# A nanobody against a bacterial CRM domain protein

The target was a bacterial protein containing a CRM domain, a small fold known for binding RNA.

Target sequence: MMINSKQRAYLRALANPYEPIIQVGKGSLTPAVKASVSEALEARELIKIRVLKNNDQDVKELASALAASVSADLVQTMGRNFILYRPNSEKPVIELPK

Starting nanobody (VHH): QVQLVESGGALVQPGGSLRLSCAASGFTFGIDTARWYRQAPGKEREWVAAIGGIGDLTTYEDSVKGRFTISRDDARNTVYLQMNSLKPEDTAVYYCAAHEFIRVDGGYILKPKKHWGQGTQVTVSS

Here is the predicted structure of the unmutated complex.
Amino acid sequence: MMINSKQRAYLRALANPYEPIIQVGKGSLTPAVKASVSEALEARELIKIRVLKNNDQDVKELASALAASVSADLVQTMGRNFILYRPNSEKPVIELPK
Amino acid sequence: QVQLVESGGALVQPGGSLRLSCAASGFTFGIDTARWYRQAPGKEREWVAAIGGIGDLTTYEDSVKGRFTISRDDARNTVYLQMNSLKPEDTAVYYCAAHEFIRVDGGYILKPKKHWGQGTQVTVSS
Repeated sequence: MMINSKQRAYLRALANPYEPIIQVGKGSLTPAVKASVSEALEARELIKIRVLKNNDQDVKELASALAASVSADLVQTMGRNFILYRPNSEKPVIELPK
Repeated sequence: QVQLVESGGALVQPGGSLRLSCAASGFTFGIDTARWYRQAPGKEREWVAAIGGIGDLTTYEDSVKGRFTISRDDARNTVYLQMNSLKPEDTAVYYCAAHEFIRVDGGYILKPKKHWGQGTQVTVSS
């Protein structure tokens, strides 16, 4: 579950060209948003999420709370974007460096 | 209508080679993960190889590493499994699976939908 700094750097590089697949506005961490994030992580393992401008919450706090709620690692926050990682439960595609 | 169609399965001798194809219609693979699975008679379906992400990251089940290669041709919307040095234990029905991300909620959420092909039989026998 926990990733080290080398693994975090690797995941950041992989996710850099990704586009956000979930956008979070007011009302932030609804059960529907959490379910969508969990489904996306199971399918793709590494996802980028955008916090919409109409959301006044601290992005790092929101990202940390969402990561915890779906048992994912918070890889990075960049402005209003953040990256979550959770390996596929059957067989991960992403192989983390040691 | 979304479809994944596998082809290329055949009867081959040990040491032989085959290339399986998985052609998608009704959606595009894009950067999302596509996987090959196989199911031998009387056994549970097991994963074999996967390709996904920017740069076509690949992973393989240990028993096929070095012998099998998964690849993707975006122009043909097709994923391949090149199988070399085939062994009798590779005998199985081979299945392709992939996720399609569908835009919902006014475009704010992309939700994954998993698709399976019907399978193609590979038999490795003397």

The site on the target spanned L14 to Y18, a stretch entering a strand at I21 to Q23, a helix face from E39 to R44, and a C-terminal loop from N88 to E95. Numbering is sequential along each chain and follows no antibody scheme.

The nanobody's CDR3 lay against the strand and helix, while CDR1, CDR2 and framework residues covered the rest. Structures and outcomes alike were computed rather than measured, so every binding effect is a prediction. Each trial was built on and compared with the current lead, the best design so far.

## Trial 1: I31K+T59A+K111R+P112H

I31K+T59A+K111R+P112H gave a poorer predicted binder and was dropped. Binder I31 had rested on target Y18, T59 on target V93 and E95, and P112 on the target helix, while K111 formed a salt bridge with target E39. The variant could not be placed reliably, and no single replacement could be blamed.

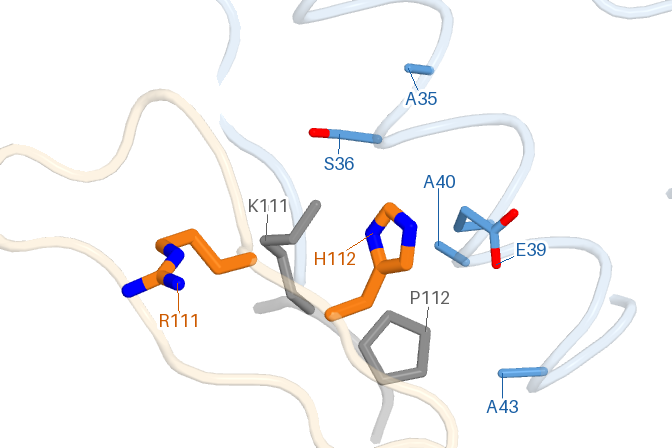
P112H and K111R near target E39, A40 and A43, with old side chains gray, new ones orange and target residues blue. Each close-up shows one of several predicted models, with close polar atoms joined by dashes; the description keeps to bonds found in a majority of the models.

## Trial 2: I109N

I109N brought a predicted gain and became the current lead. In CDR3, isoleucine had leaned against target I22 and S36, whereas asparagine hydrogen-bonded to the backbone of target Q23. Binder Y108 lost its backbone-to-backbone bond with Q23 and its packing against target Q23 and L52. An amide can satisfy exposed backbone groups on a strand, which may have outweighed those losses.

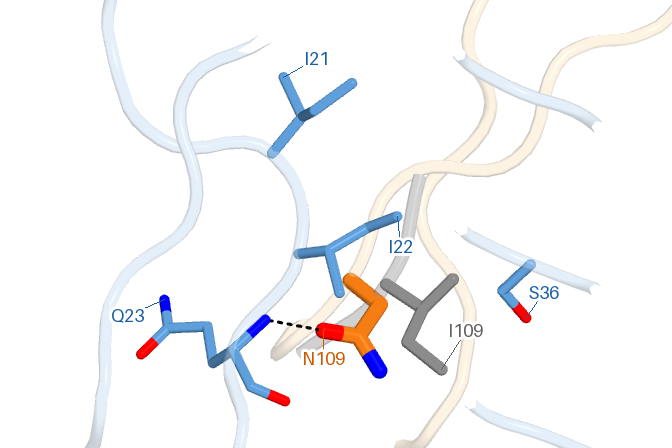
I109N beside target I22, Q23 and S36.

## Trial 3: N109V

With N109V, predicted binding was much weaker, so asparagine stayed. No dependable pose emerged, but valine's side chain cannot hydrogen-bond to target Q23, a plausible cause of the loss.

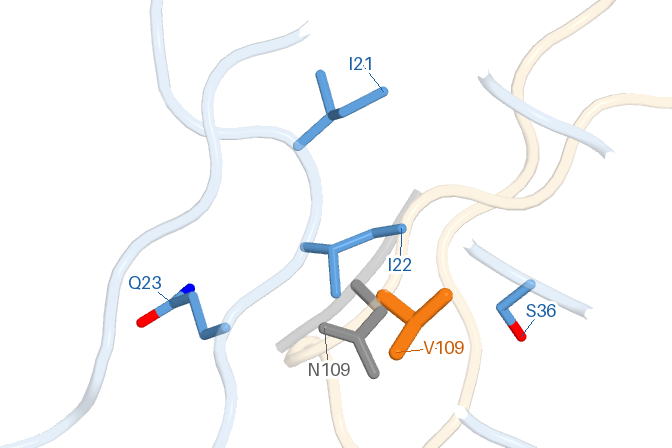
N109V beside target I22, Q23 and S36.

## Trial 4: I54Q

I54Q lowered predicted affinity and was set aside. The CDR2 isoleucine had lain against target Y18, while glutamine only grazed target P17. Binder N109 gained contact with target I22, apparently too little to offset the lost hydrophobic contact with the tyrosine.

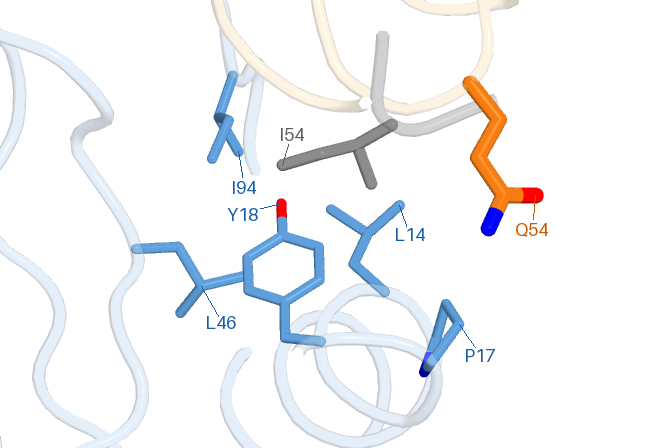
I54Q near target P17 and Y18.

## Trial 5: D32T

D32T caused a large predicted loss and was discarded. The CDR1 aspartate had formed a salt bridge with target R44. The variant's placement was uncertain, but neutral threonine cannot supply that charge pairing.

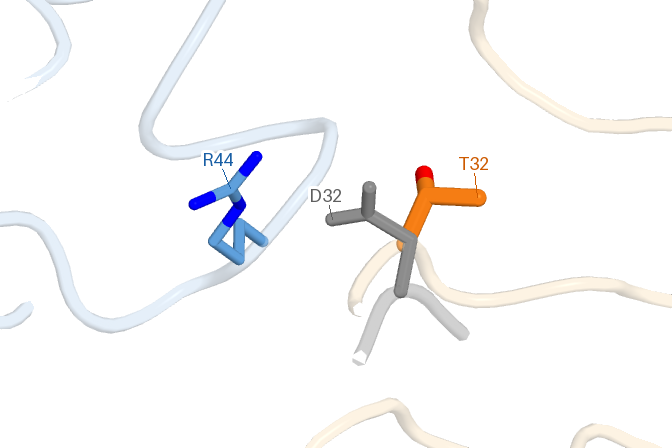
D32T opposite target R44.

## Trial 6: F101D

The predicted effect of F101D was strongly negative, and the current lead stood. This CDR3 phenylalanine had sat against target I21, A40, A43 and R44. No reliable pose was found for the variant. A short, charged side chain probably suited this largely nonpolar patch poorly.

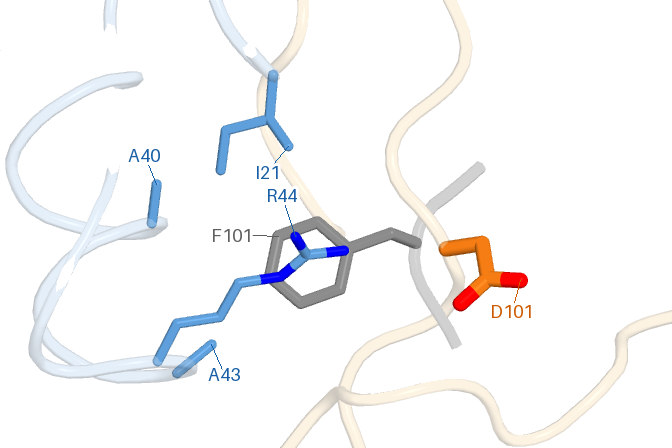
F101D among target I21, A40, A43 and R44.

## Trial 7: P112H

P112H alone made a far poorer predicted binder and was not kept. The CDR3 proline had nestled against target E39, A40 and A43. The new contacts could not be established, but histidine may have crowded the helix or loosened a loop that proline had held in shape.

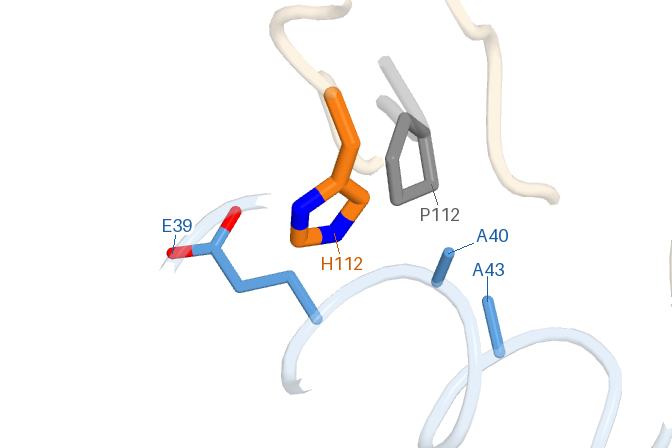
P112H facing target E39, A40 and A43.

## Trial 8: Y108G

Predicted affinity was higher with Y108G, which joined the current lead. Both tyrosine and glycine hydrogen-bonded to target Q23 through their own backbone, so the ring was unnecessary for that bond. Binder N109 now also rested against Q23. Glycine's flexibility perhaps let CDR3 settle closer to the strand.

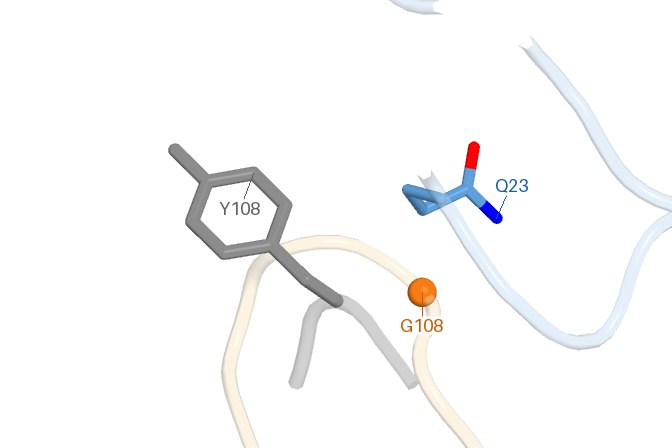
Y108G next to target Q23.

## Trial 9: L110I

L110I led to much weaker predicted binding and was rejected. The CDR3 leucine had both lain against target I21 and paired with it backbone to backbone. The variant had no trustworthy pose. Isoleucine is equally hydrophobic, but it branches closer to the main chain and may have disturbed that pairing.

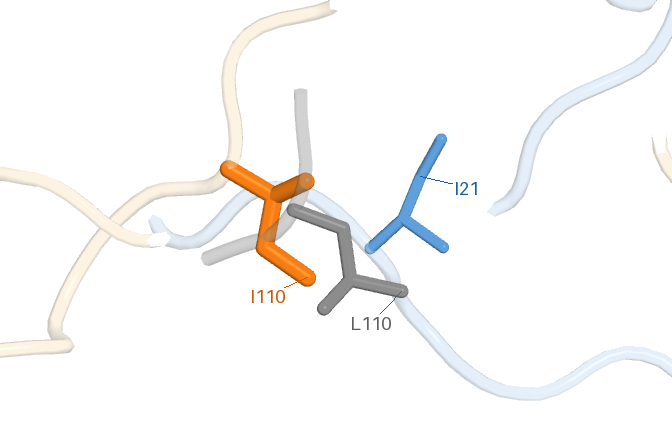
L110I alongside target I21.

## Trial 10: P112L

P112L produced a large predicted loss, so proline remained. Nothing could be modelled with confidence in place of its contacts with target E39, A40 and A43. Since polar histidine and nonpolar leucine both fared badly, proline's compact, rigid ring seemed to matter more than polarity.

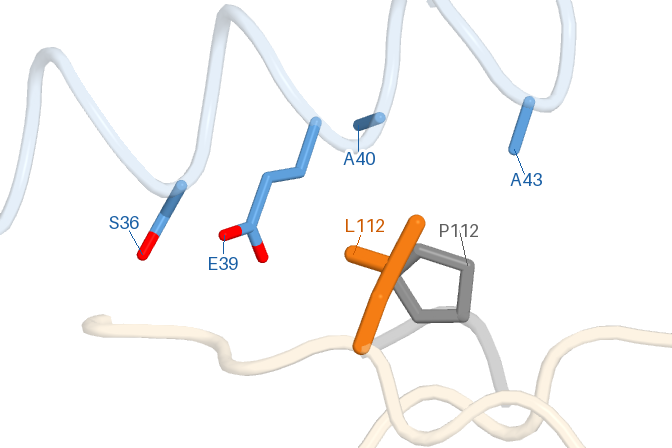
P112L facing target S36, E39, A40 and A43.

## Trial 11: F101H

For F101H, predicted affinity was far lower, and phenylalanine was retained. The variant could not be positioned with confidence. Histidine kept a flat ring, but one probably too small or polar for the patch formed by target I21, A40, A43 and R44.

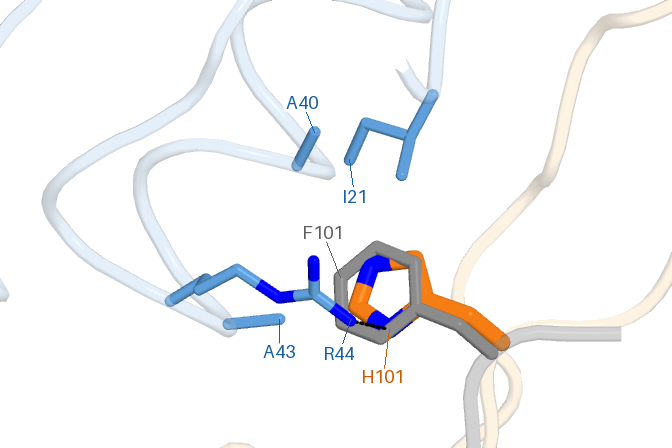
F101H among target I21, A40, A43 and R44.

## Trial 12: F29S+G52T+D56G+H99Y

F29S+G52T+D56G+H99Y was a better predicted binder and became the current lead. In CDR2, T52 sat against target V93, which glycine had only brushed. In CDR3, Y99 kept histidine's contact with target A43. Binder positions 29 and 56 had no steady target contact before or after.

Elsewhere, binder T33 gained a hydrogen bond to the backbone of target A43, and binder A50 reached V93. Binder I31 lost contact with target Y18 and R44, as did binder I54 with target P17. Fuller coverage of the hydrophobic V93 may have helped, but the gain belonged to the group.

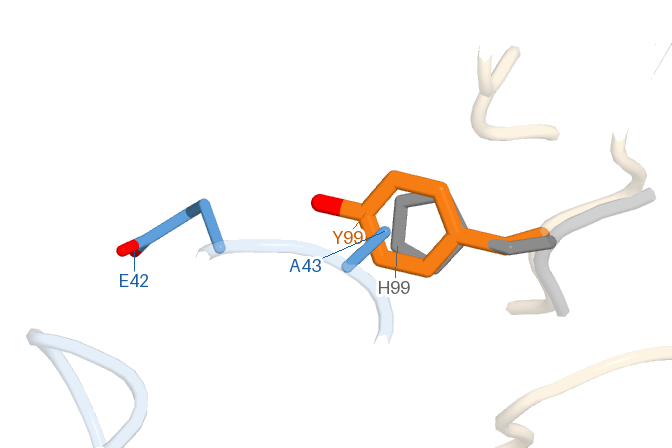
H99Y near target E42 and A43.

## Trial 13: L110W

L110W left predicted binding about the same and was not adopted. Tryptophan preserved both the backbone bond and the packing with target I21. Bulk was therefore tolerated, which supported the idea that isoleucine's difficulty lay in its branching.

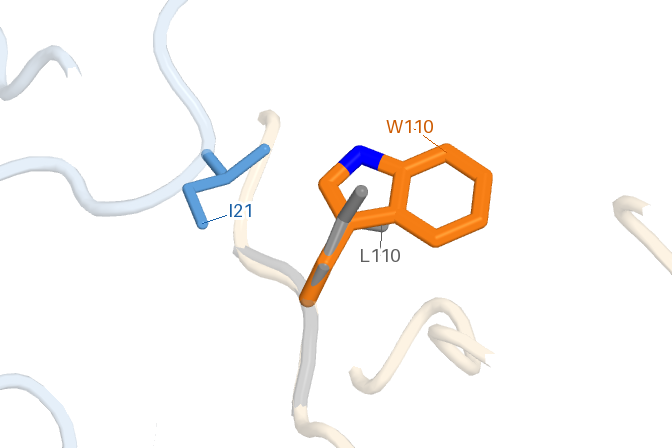
L110W alongside target I21.

## Trial 14: F101D

F101D, tried on the updated lead, again gave a large predicted loss and was dropped. This time a pose was available, in which aspartate formed a salt bridge with target R44 but gave up the ring's packing against target I21, A40, A43 and R44. Binder D32 gained packing against R44, while binder T59 and N109 lost theirs against target E95 and Q23, respectively. A new charge pair apparently could not replace broad nonpolar contact.

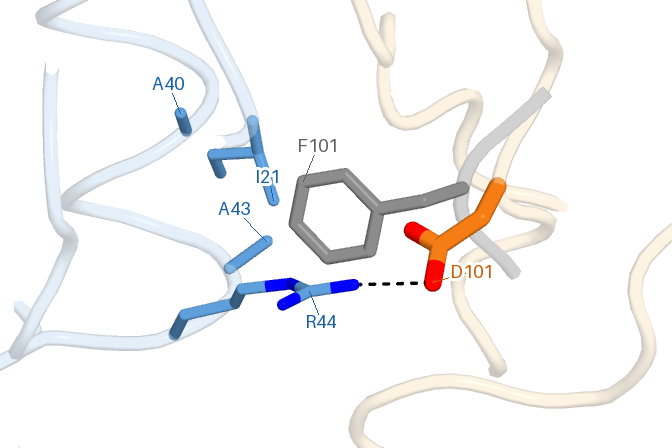
F101D with target I21, A40, A43 and R44.

## Trial 15: T59W+Y99T+F101W+N109M

T59W+Y99T+F101W+N109M had a strongly negative predicted effect and was discarded. The old residues had engaged the target's C-terminal loop, helix and strand, and the variant had no reliable placement. Crowding by the tryptophans or loss of the hydrogen bond to target Q23 could have contributed, but the effects were inseparable.

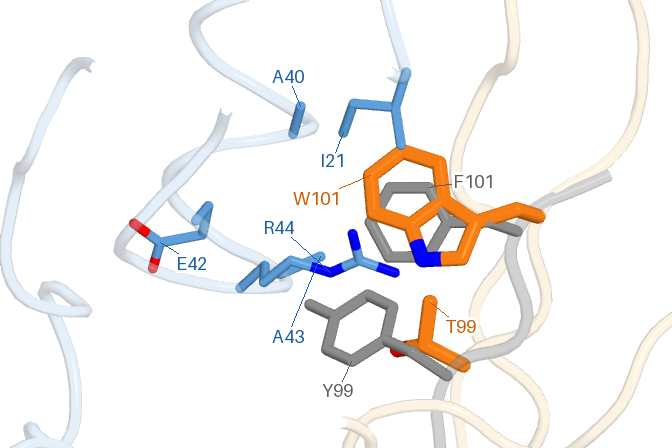
F101W and Y99T near target I21, A40, E42, A43 and R44.

## Trial 16: Y99W

Y99W weakened predicted binding, so tyrosine stayed. Tryptophan still touched target A43, and binder R35 even gained a salt bridge with target E90. The contacts did not explain the loss.

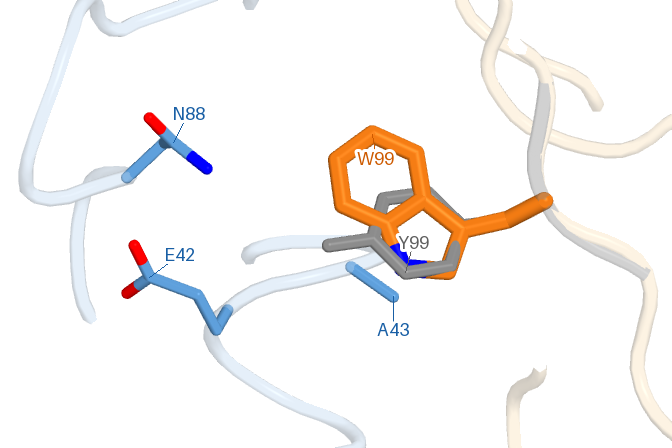
Y99W near target E42, A43 and N88.

## Trial 17: T52S+G55R+G56D+G106D

The predicted effect of T52S+G55R+G56D+G106D was roughly neutral, and the current lead was unchanged. In CDR2, S52 kept the contact with target V93. Where glycine had made no steady contact, binder R55 hydrogen-bonded to the backbone of target A13 and L14 and lay against L14. Binder I54 reached target R44, and binder L57 reached target I94, while neither new aspartate engaged the target. The added contacts brought no clear predicted gain.

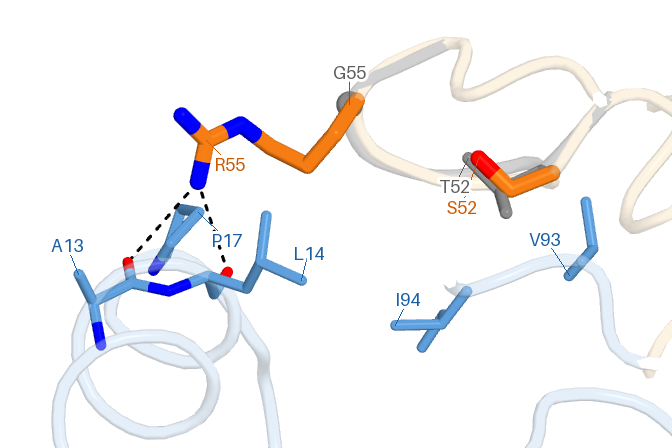
G55R and T52S near target A13, L14 and V93.

## Trial 18: D32W

D32W sharply lowered predicted affinity and was rejected. The variant could not be placed dependably. Tryptophan and threonine differ greatly in size but both lack a negative charge, suggesting that the salt bridge with target R44 was the shared loss.

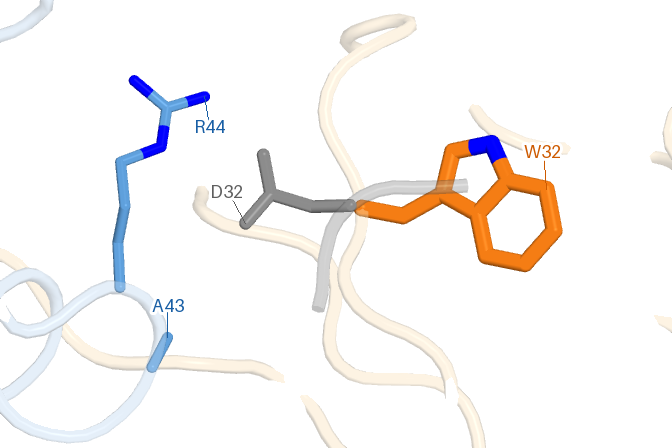
D32W laid onto the earlier design's pose, near target A43 and R44.

## Trial 19: G55R+G56S+G106D+N109I

G55R+G56S+G106D+N109I made a poorer predicted binder and was not kept. Binder R55 again bonded to the backbone of target A13 and L14 and touched L14 and P17, while binder S56 and D106 made no steady contact. Binder T59 exchanged packing against target E95 for a hydrogen bond. At binder position 109, isoleucine rested on target I22, and the contacts with Q23 disappeared. That reversal of trial 2 was a likely contributor, though it was not isolated here.

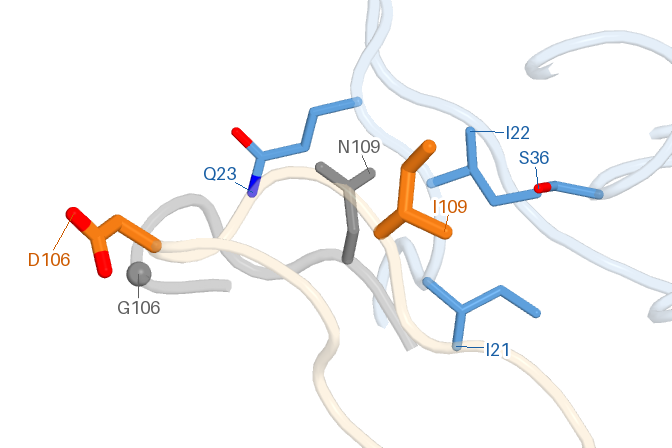
N109I and G106D with target I22, Q23 and S36.

## The final design

The best design came from trial 12 and carried F29S+G52T+D56G+H99Y+Y108G+I109N. It was a far better predicted binder than the start, with a confidently modelled interface.

Final sequence: QVQLVESGGALVQPGGSLRLSCAASGFTSGIDTARWYRQAPGKEREWVAAITGIGGLTTYEDSVKGRFTISRDDARNTVYLQMNSLKPEDTAVYYCAAYEFIRVDGGGNLKPKKHWGQGTQVTVSS

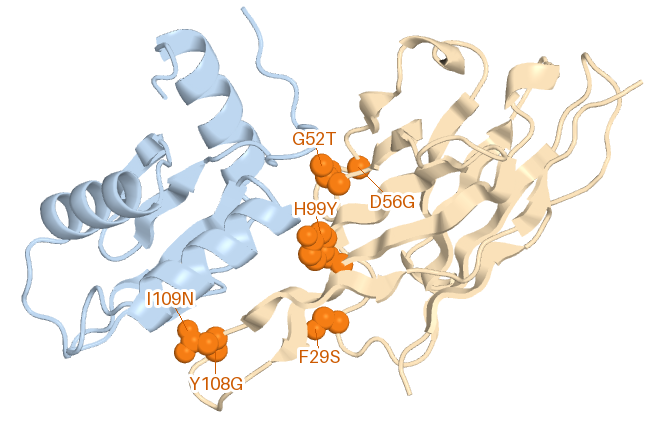
The whole final complex, with the target pale blue, the binder pale orange and side chains that differ from the start as orange spheres.

## What this target wants from a binder

At the target helix, the predictions favored a negative charge at binder D32 opposite target R44, a nonpolar ring at binder F101, and a compact proline at binder position 112. Tyrosine was preferred to tryptophan at binder position 99.

Along target I21 to Q23, they favored a flexible G108, a hydrogen-bonding N109, and leucine or tryptophan at position 110 of the binder. In the target's C-terminal loop, V93 was covered by the binder's small A50, T52 and T59, while E90 and K91 met binder R35, Y37 and W47, although none of these was tested alone.

The predictions argued against removing the binder's charge at 32, placing polar residues at 54 or 101, using hydrophobic residues at 109, branching near the backbone at 110, or enlarging 112. They also gave reason to distrust contact gains alone, since a new salt bridge could accompany a predicted loss.